The target is a glutaredoxin family protein from Synechococcaceae.

Target sequence: MALTLVLFSRTGCCLCQQLEQRLRRLELPWPLEVRRIDADPALRLRYDLEVPVLAAADPGSGGWRDLPRPSPRLQGEALGRWLERAMATAAQARLGPPSSD

Starting minibinder sequence: DFFDDFDDFDEDDYDEIMEWIKREGRNIEREAKKMGNDSPVNIAQDLFQLARFEFRSKKIISEGARIIMKAVKPILSPSEYRDLAERIKKYLQ

This is the structural model for those sequences.
Amino acid sequence: MALTLVLFSRTGCCLCQQLEQRLRRLELPWPLEVRRIDADPALRLRYDLEVPVLAAADPGSGGWRDLPRPSPRLQGEALGRWLERAMATAAQARLGPPSSD
Amino acid sequence: DFFDDFDDFDEDDYDEIMEWIKREGRNIEREAKKMGNDSPVNIAQDLFQLARFEFRSKKIISEGARIIMKAVKPILSPSEYRDLAERIKKYLQ
Repeated sequence: MALTLVLFSRTGCCLCQQLEQRLRRLELPWPLEVRRIDADPALRLRYDLEVPVLAAADPGSGGWRDLPRPSPRLQGEALGRWLERAMATAAQARLGPPSSD
Repeated sequence: DFFDDFDDFDEDDYDEIMEWIKREGRNIEREAKKMGNDSPVNIAQDLFQLARFEFRSKKIISEGARIIMKAVKPILSPSEYRDLAERIKKYLQ
């Protein structure tokens, strides 16, 4: 699957920057896209006080699914393995039985 | 203000929350200085976000929010304070 790993962020968010740095230190098998919520009222409504949020995005559809929140202490290879499991689960949700039509 | 109305809380939990806030607040401030952005609003928001991850009960998270907002009230403008308080209160409902 050609999913994108998305990080929702805001200006001035130290937790967001720390997670981005930890992600960029990894050799991820997906592109990483950072999306800032500051200028988008719909994103602010959804993600205000929630950032940082990781999501799996389908570039073909423009949709995305939020991933679980990783521990703020998770890093390195352990973070990479956690991401692989989270992204695989998100991919299965898209490819599983189409219960939502 | 909205957070001044919270009443009774177990004093043992309060001390633990306060110690956590002091420790994590110092860590966040240090990192914010590296970013060149150590505004009190951003630090308070980050600390609240971390508290939501760390604490498992809505009651404890609410007390943590109260402590954070009380600490930042003197250094935020009135409009900054009310905006942040309303956003946090909305999350805690």

Every structure and binding outcome described here is computed rather than measured.

Is it correct to say that the variant with valine in place of the binder's Phe48 outperforms the starting design? Incorrect; it is predicted to underperform. Phe48, in helix 2, rests against the target's Leu49, whereas the variant cannot be placed reliably. Valine may be too short to reach that leucine. The starting design remains the reference, which changes only when a variant beats it.

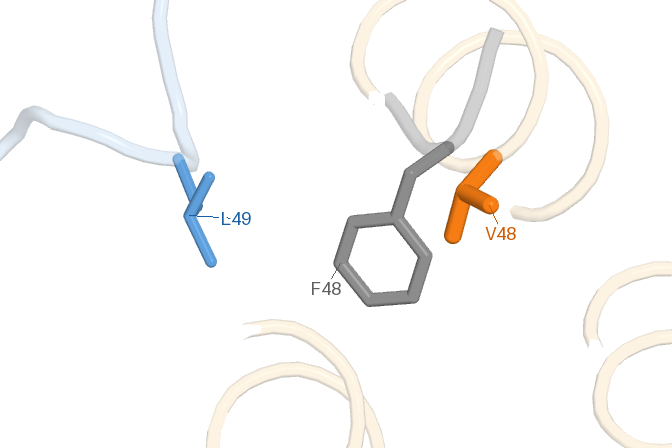
Valine in place of Phe48 near the target's Leu49, with the old side chain gray, the new one orange and target residues blue. These views use one predicted model apiece and draw its polar contacts as dashes; the text counts only contacts that most of the models share.

Judge the variant with proline in place of Met35: does predicted binding drop? Yes, it drops sharply. Met35 lies against the target's Gly12, Cys14 and Gln17, and no dependable binding mode emerges with proline. Lacking a backbone amide hydrogen, proline probably disturbs helix 1 as well as removing that packing.

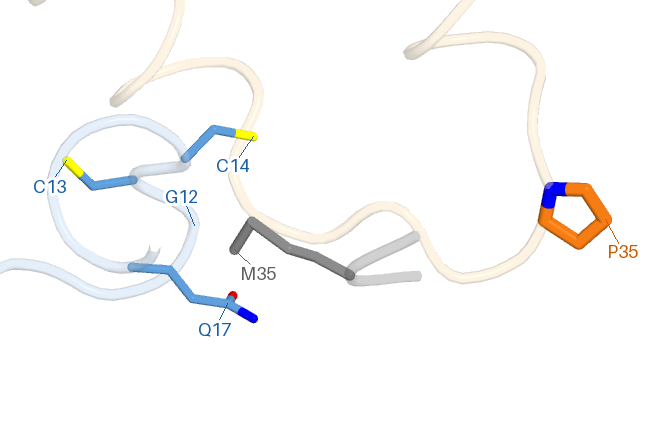
Proline in place of Met35, overlaid on the earlier pose, with target residues Gly12, Cys14 and Gln17.

Compared with the reference, does binding improve with alanine in place of Glu31, glutamine in place of Arg52 and tyrosines in place of Phe53 and Lys90? No, predicted binding is on a par, so none is kept. Ala31 still touches the target's Cys14, and Tyr53 still covers its Arg69, Pro70 and Pro72. Position 52 trades a salt bridge with the target's Glu50 for a hydrogen bond to its Leu49 backbone, while position 90 has little contact either way.

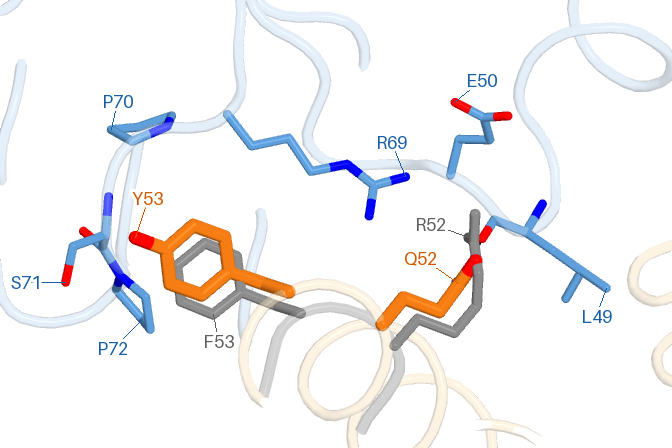
Tyrosine in place of Phe53 and glutamine in place of Arg52, with target residues Leu49, Glu50 and Arg69 to Pro72.

Assume glutamate is introduced in place of Arg87. Is binding predicted to drop? Yes, it is. Arg87, in helix 4, forms a salt bridge with the target's Asp48 and touches its Leu49. The variant has no convincing placement, plausibly because one acid now faces another.

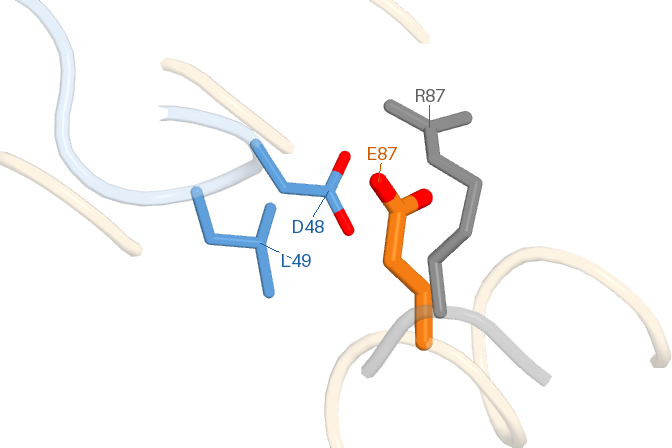
Glutamate in place of Arg87, with the target's Asp48 and Leu49.

Is it correct that the variant with lysine in place of Asn42 outperforms the reference? Incorrect; it is predicted to underperform. Asn42, in helix 2, hydrogen-bonds to the target's Arg10. With lysine the complex becomes uncertain, perhaps because this positive side chain cannot accept a hydrogen bond from arginine.

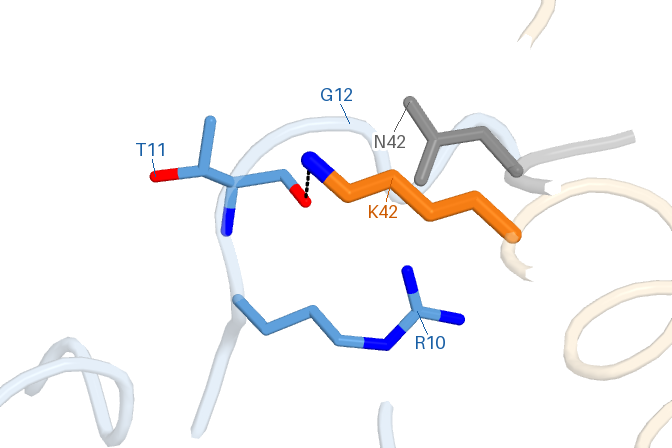
Lysine in place of Asn42, with the target's Arg10, Thr11 and Gly12.

Judge the variant with tryptophan in place of Asp46, methionine in place of Phe48 and asparagines in place of Gln49 and Phe53: does predicted binding drop? Yes, steeply, and no reliable complex emerges. In the reference, Asp46 pairs with the target's Arg10 and hydrogen-bonds to its Cys14 backbone, while Gln49 bonds to the target backbone at Leu49 and Val51. Losing the aspartate looks costly, but these helix 2 replacements cannot be blamed individually.

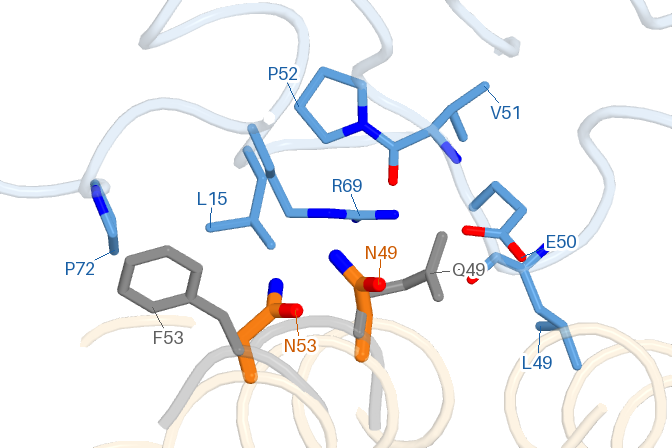
Asparagines in place of Gln49 and Phe53, overlaid on the earlier pose, with target residues including Leu49, Val51, Arg69 and Pro72.

Against the reference, does binding improve with valine in place of Ile28, glutamate in place of Ala32, histidine in place of Phe48 and glycine in place of Gln49? No, predicted binding declines, and the binder's placement is unclear. Ile28 and Ala32 only graze the target's Cys14, while Phe48 and Gln49 both meet its Leu49. Glycine removes a contacting side chain and may loosen helix 2, though any of the replacements could contribute.

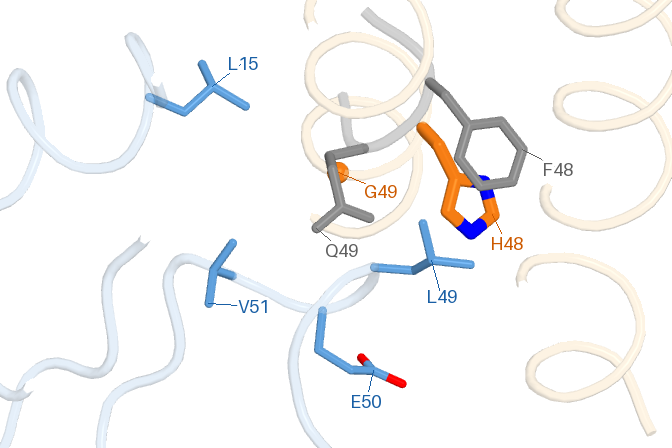
Glycine in place of Gln49 and histidine in place of Phe48, with the target's Leu15 and Leu49 to Val51.

Assume tyrosines are introduced in place of Glu31 and Gln49. Is binding predicted to drop? No, it is predicted to rise, and this variant becomes the reference. Tyr31 keeps the contact with the target's Cys14, reaches its Gln18 and hydrogen-bonds to its Gln21. Tyr49 gives up glutamine's backbone hydrogen bonds and settles among target residues Leu15, Glu50, Val51, Pro52 and Arg69. Broader aromatic packing probably outweighs the lost bonds, but neither tyrosine can be credited alone.

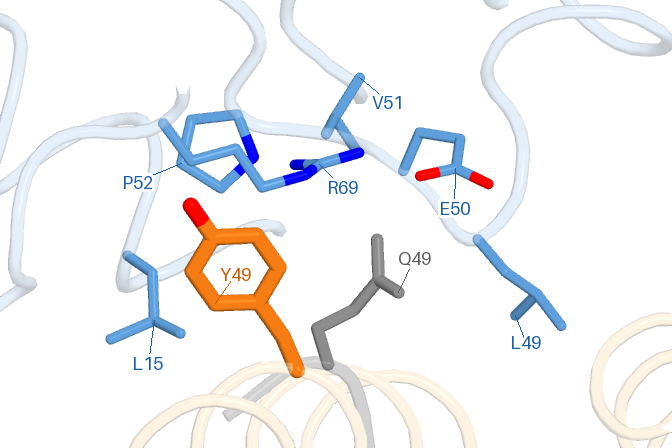
Tyrosine in place of Gln49, with the target's Leu15, Leu49 to Pro52, and Arg69.

Is it correct that the variant with leucine in place of Tyr91 outperforms this reference? Incorrect; it is predicted to underperform. Tyr91, in helix 4, lies against the target's Glu50, whereas leucine touches its Leu49 instead. A purely hydrocarbon side chain may be a poor neighbor for the acid.

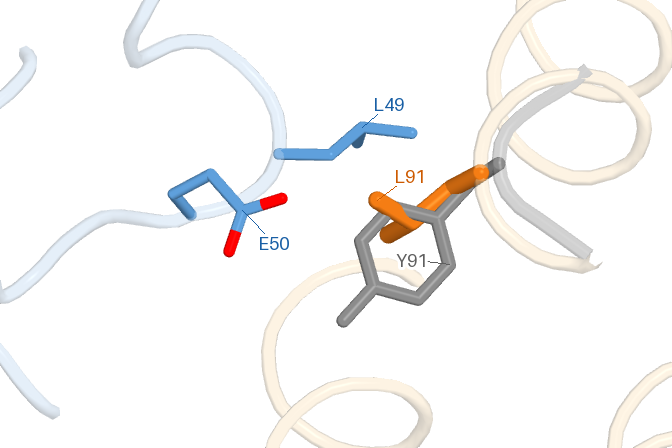
Leucine in place of Tyr91, with the target's Leu49 and Glu50.

Judge the variant with arginine in place of Met35 and valine in place of Phe48: does predicted binding drop? Yes, greatly, leaving no trustworthy binding mode. In the reference, Met35 touches the target's Cys14 and Gln17, while Phe48 only brushes its Leu49. Valine is already unfavorable in the starting design, and a charge where methionine packs may add to the cost.

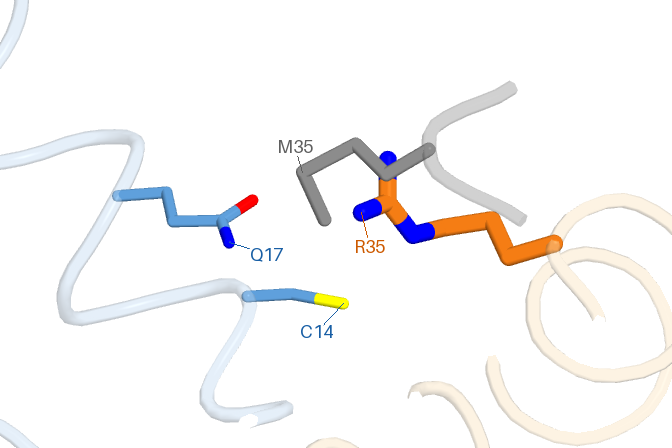
Arginine in place of Met35, overlaid on the earlier pose, with the target's Cys14 and Gln17.

Compared with the reference, does leucine in place of Ile28 improve binding? Yes, predicted binding improves, and Leu28 is carried forward. This helix 1 position shifts its contact from the target's Cys14 to its Leu15, and the binder's Tyr91 gains contact with the target's Leu49. Leucine matches isoleucine in size, so its different branching presumably fits better.

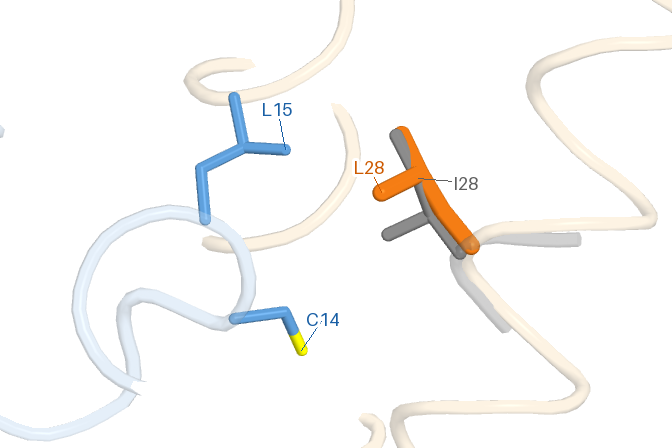
Leucine in place of Ile28, with the target's Cys14 and Leu15.

Assume aspartate is introduced in place of Leu28 and phenylalanine in place of Gln45. Is binding predicted to drop? Yes, by a wide margin. Leu28 and Gln45 rest on the target's Leu15 and Leu49 respectively, and the variant cannot be positioned with confidence. A charge against hydrophobic Leu15 is a likely cause, although phenylalanine may share the blame.

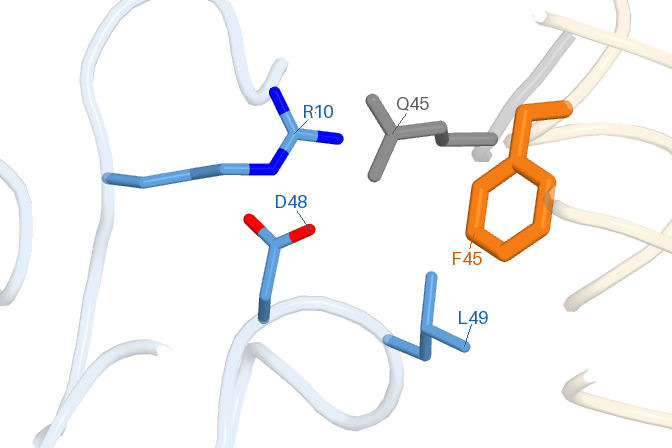
Phenylalanine in place of Gln45, with the target's Arg10, Asp48 and Leu49.

Is it correct that the variant with lysine in place of Gln45 outperforms the reference? Correct; it is predicted to do so and becomes the new reference. Lys45, in helix 2, retains the contact with the target's Leu49 and adds a salt bridge to its Asp48. That pairing apparently outweighs sitting beside the target's positive Arg10.

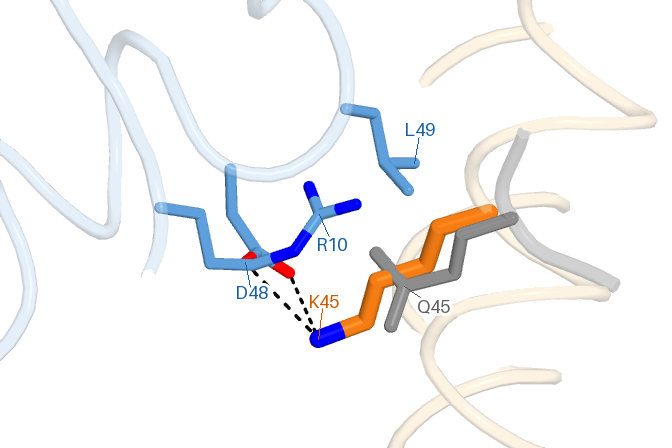
Lysine in place of Gln45, with the target's Arg10, Asp48 and Leu49.

Judge the variant with glutamine in place of Glu54 and phenylalanine in place of Ile75: does predicted binding drop? No, it holds steady, and the reference stays. Neither position, in helices 2 and 3 respectively, touches the target consistently before or after, which probably explains the tie.

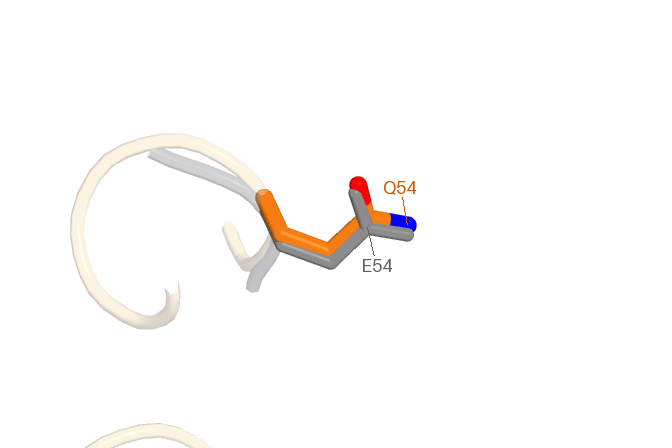
Glutamine in place of Glu54, with no target residue near enough to show.

Against the reference, does phenylalanine in place of Ile75 improve binding by itself? No, predicted binding is on a par, and it is not kept. The larger side chain still finds no lasting contact with the target.

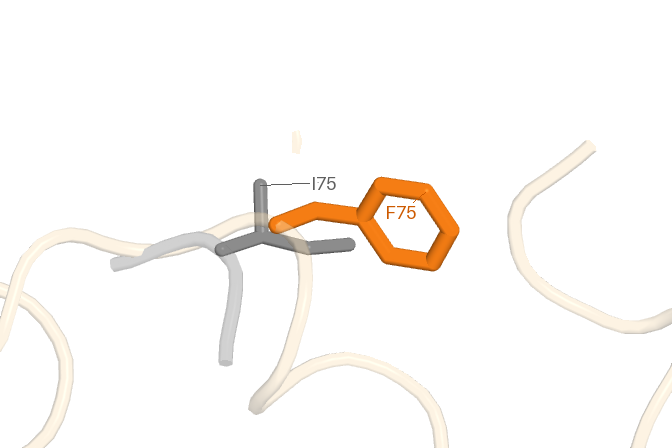
Phenylalanine in place of Ile75, with no target residue near enough to show.

Assume tryptophan is introduced in place of Tyr91. Is binding predicted to drop? Yes, heavily. Both residues touch the target's Leu49 and hydrogen-bond to its Glu50. Tryptophan loses the packing against Glu50, while the binder's Ile88 gains contact with Leu49. These modest differences do not explain so large a decline.

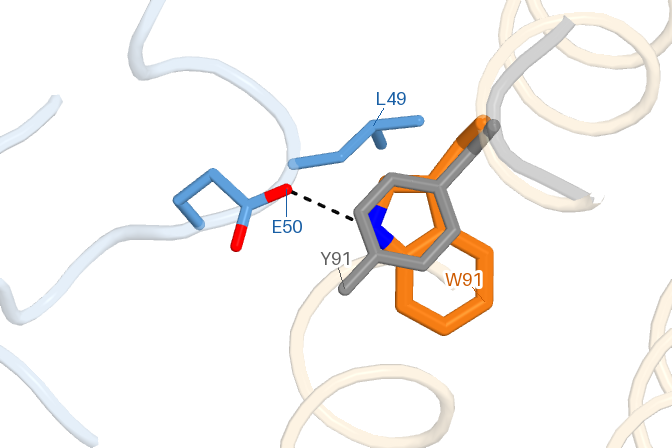
Tryptophan in place of Tyr91, with the target's Leu49 and Glu50.

Is it correct that the variant with methionine in place of Phe53, glutamine in place of Glu54, alanine in place of Gly64 and lysine in place of Tyr91 outperforms the reference? Correct; it is predicted to bind better, and all four are kept. Lys91 forms a salt bridge with the target's Glu50, replacing tyrosine's hydrogen bond and packing. Met53 holds the target's Arg69 and Pro72 but releases its Pro70 and Ser71. Positions 54 and 64 make no lasting contact, though alanine may steady helix 3. The charge pair is a plausible contributor, but is not tested alone.

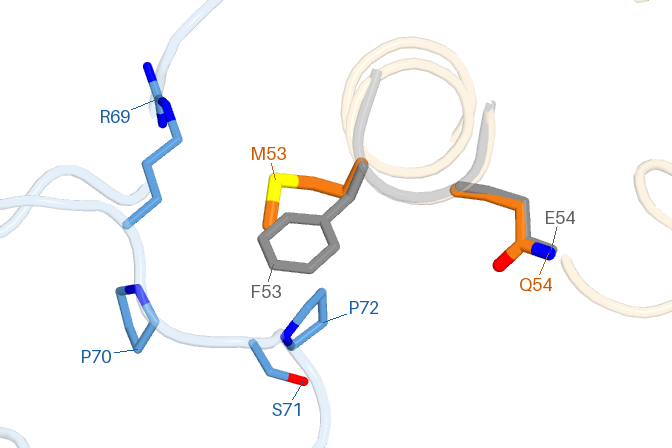
Methionine in place of Phe53 and glutamine in place of Glu54, with the target's Arg69 to Pro72.

Judge the variant with serine in place of Tyr31, leucine in place of Asn42, tryptophan in place of Asp46 and tyrosine in place of Arg52: does predicted binding drop? Yes, severely, with no credible complex. The replacements remove a ring that covers the target's Cys14, Gln17 and Gln18, polar partners of its Arg10, and a salt bridge to its Glu50. Both variants containing Trp46 fare very badly, which suggests, without proving, that the aspartate matters.

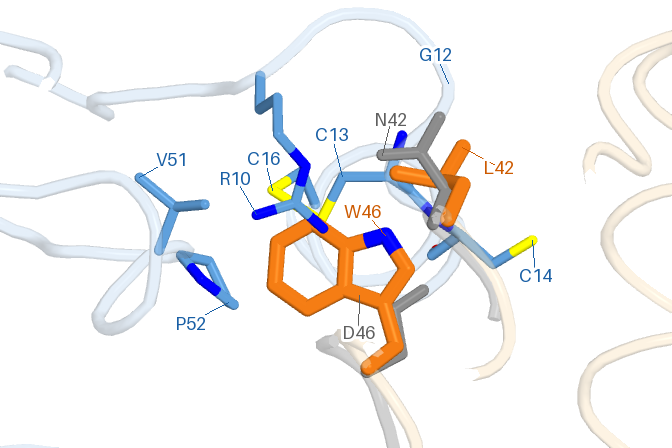
Tryptophan in place of Asp46 and leucine in place of Asn42, overlaid on the earlier pose, with target residues including Arg10, Gly12 and Cys14.

Which design is best overall? It is the one carrying Leu28, Tyr31, Lys45, Tyr49, Met53, Gln54, Ala64 and Lys91, which has a confidently modelled interface and is predicted to bind far better than the start.

Its sequence: DFFDDFDDFDEDDYDEIMEWIKREGRNLERYAKKMGNDSPVNIAKDLFYLARMQFRSKKIISEAARIIMKAVKPILSPSEYRDLAERIKKKLQ

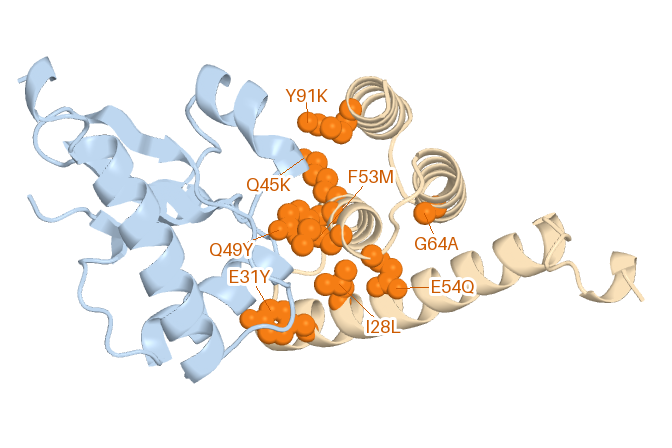
The final complex, with the target pale blue, the binder pale orange and side chains that differ from the start as orange spheres.

What does this target want from a binder? The predictions favor an interface centered on helix 2 and supported by helices 1 and 4. For packing, they favor leucine at binder position 28 against the target's Leu15, tyrosines at 31 and 49 over its Cys14 and Val51 regions, and phenylalanine at 48 against its Leu49. Position 53 appears to accept an aromatic ring or methionine. The target's charges are best met by complementary partners: the binder's Asn42 and Asp46 for Arg10, Lys45 and Arg87 for Asp48, and Arg52 and Lys91 for Glu50.

The predictions argue against proline at binder position 35, lysine at 42, valine at 48, glutamate at 87, and leucine or tryptophan at 91. Aspartate at 28, arginine at 35 and tryptophan at 46 also look worth avoiding, though that evidence comes only from combined replacements.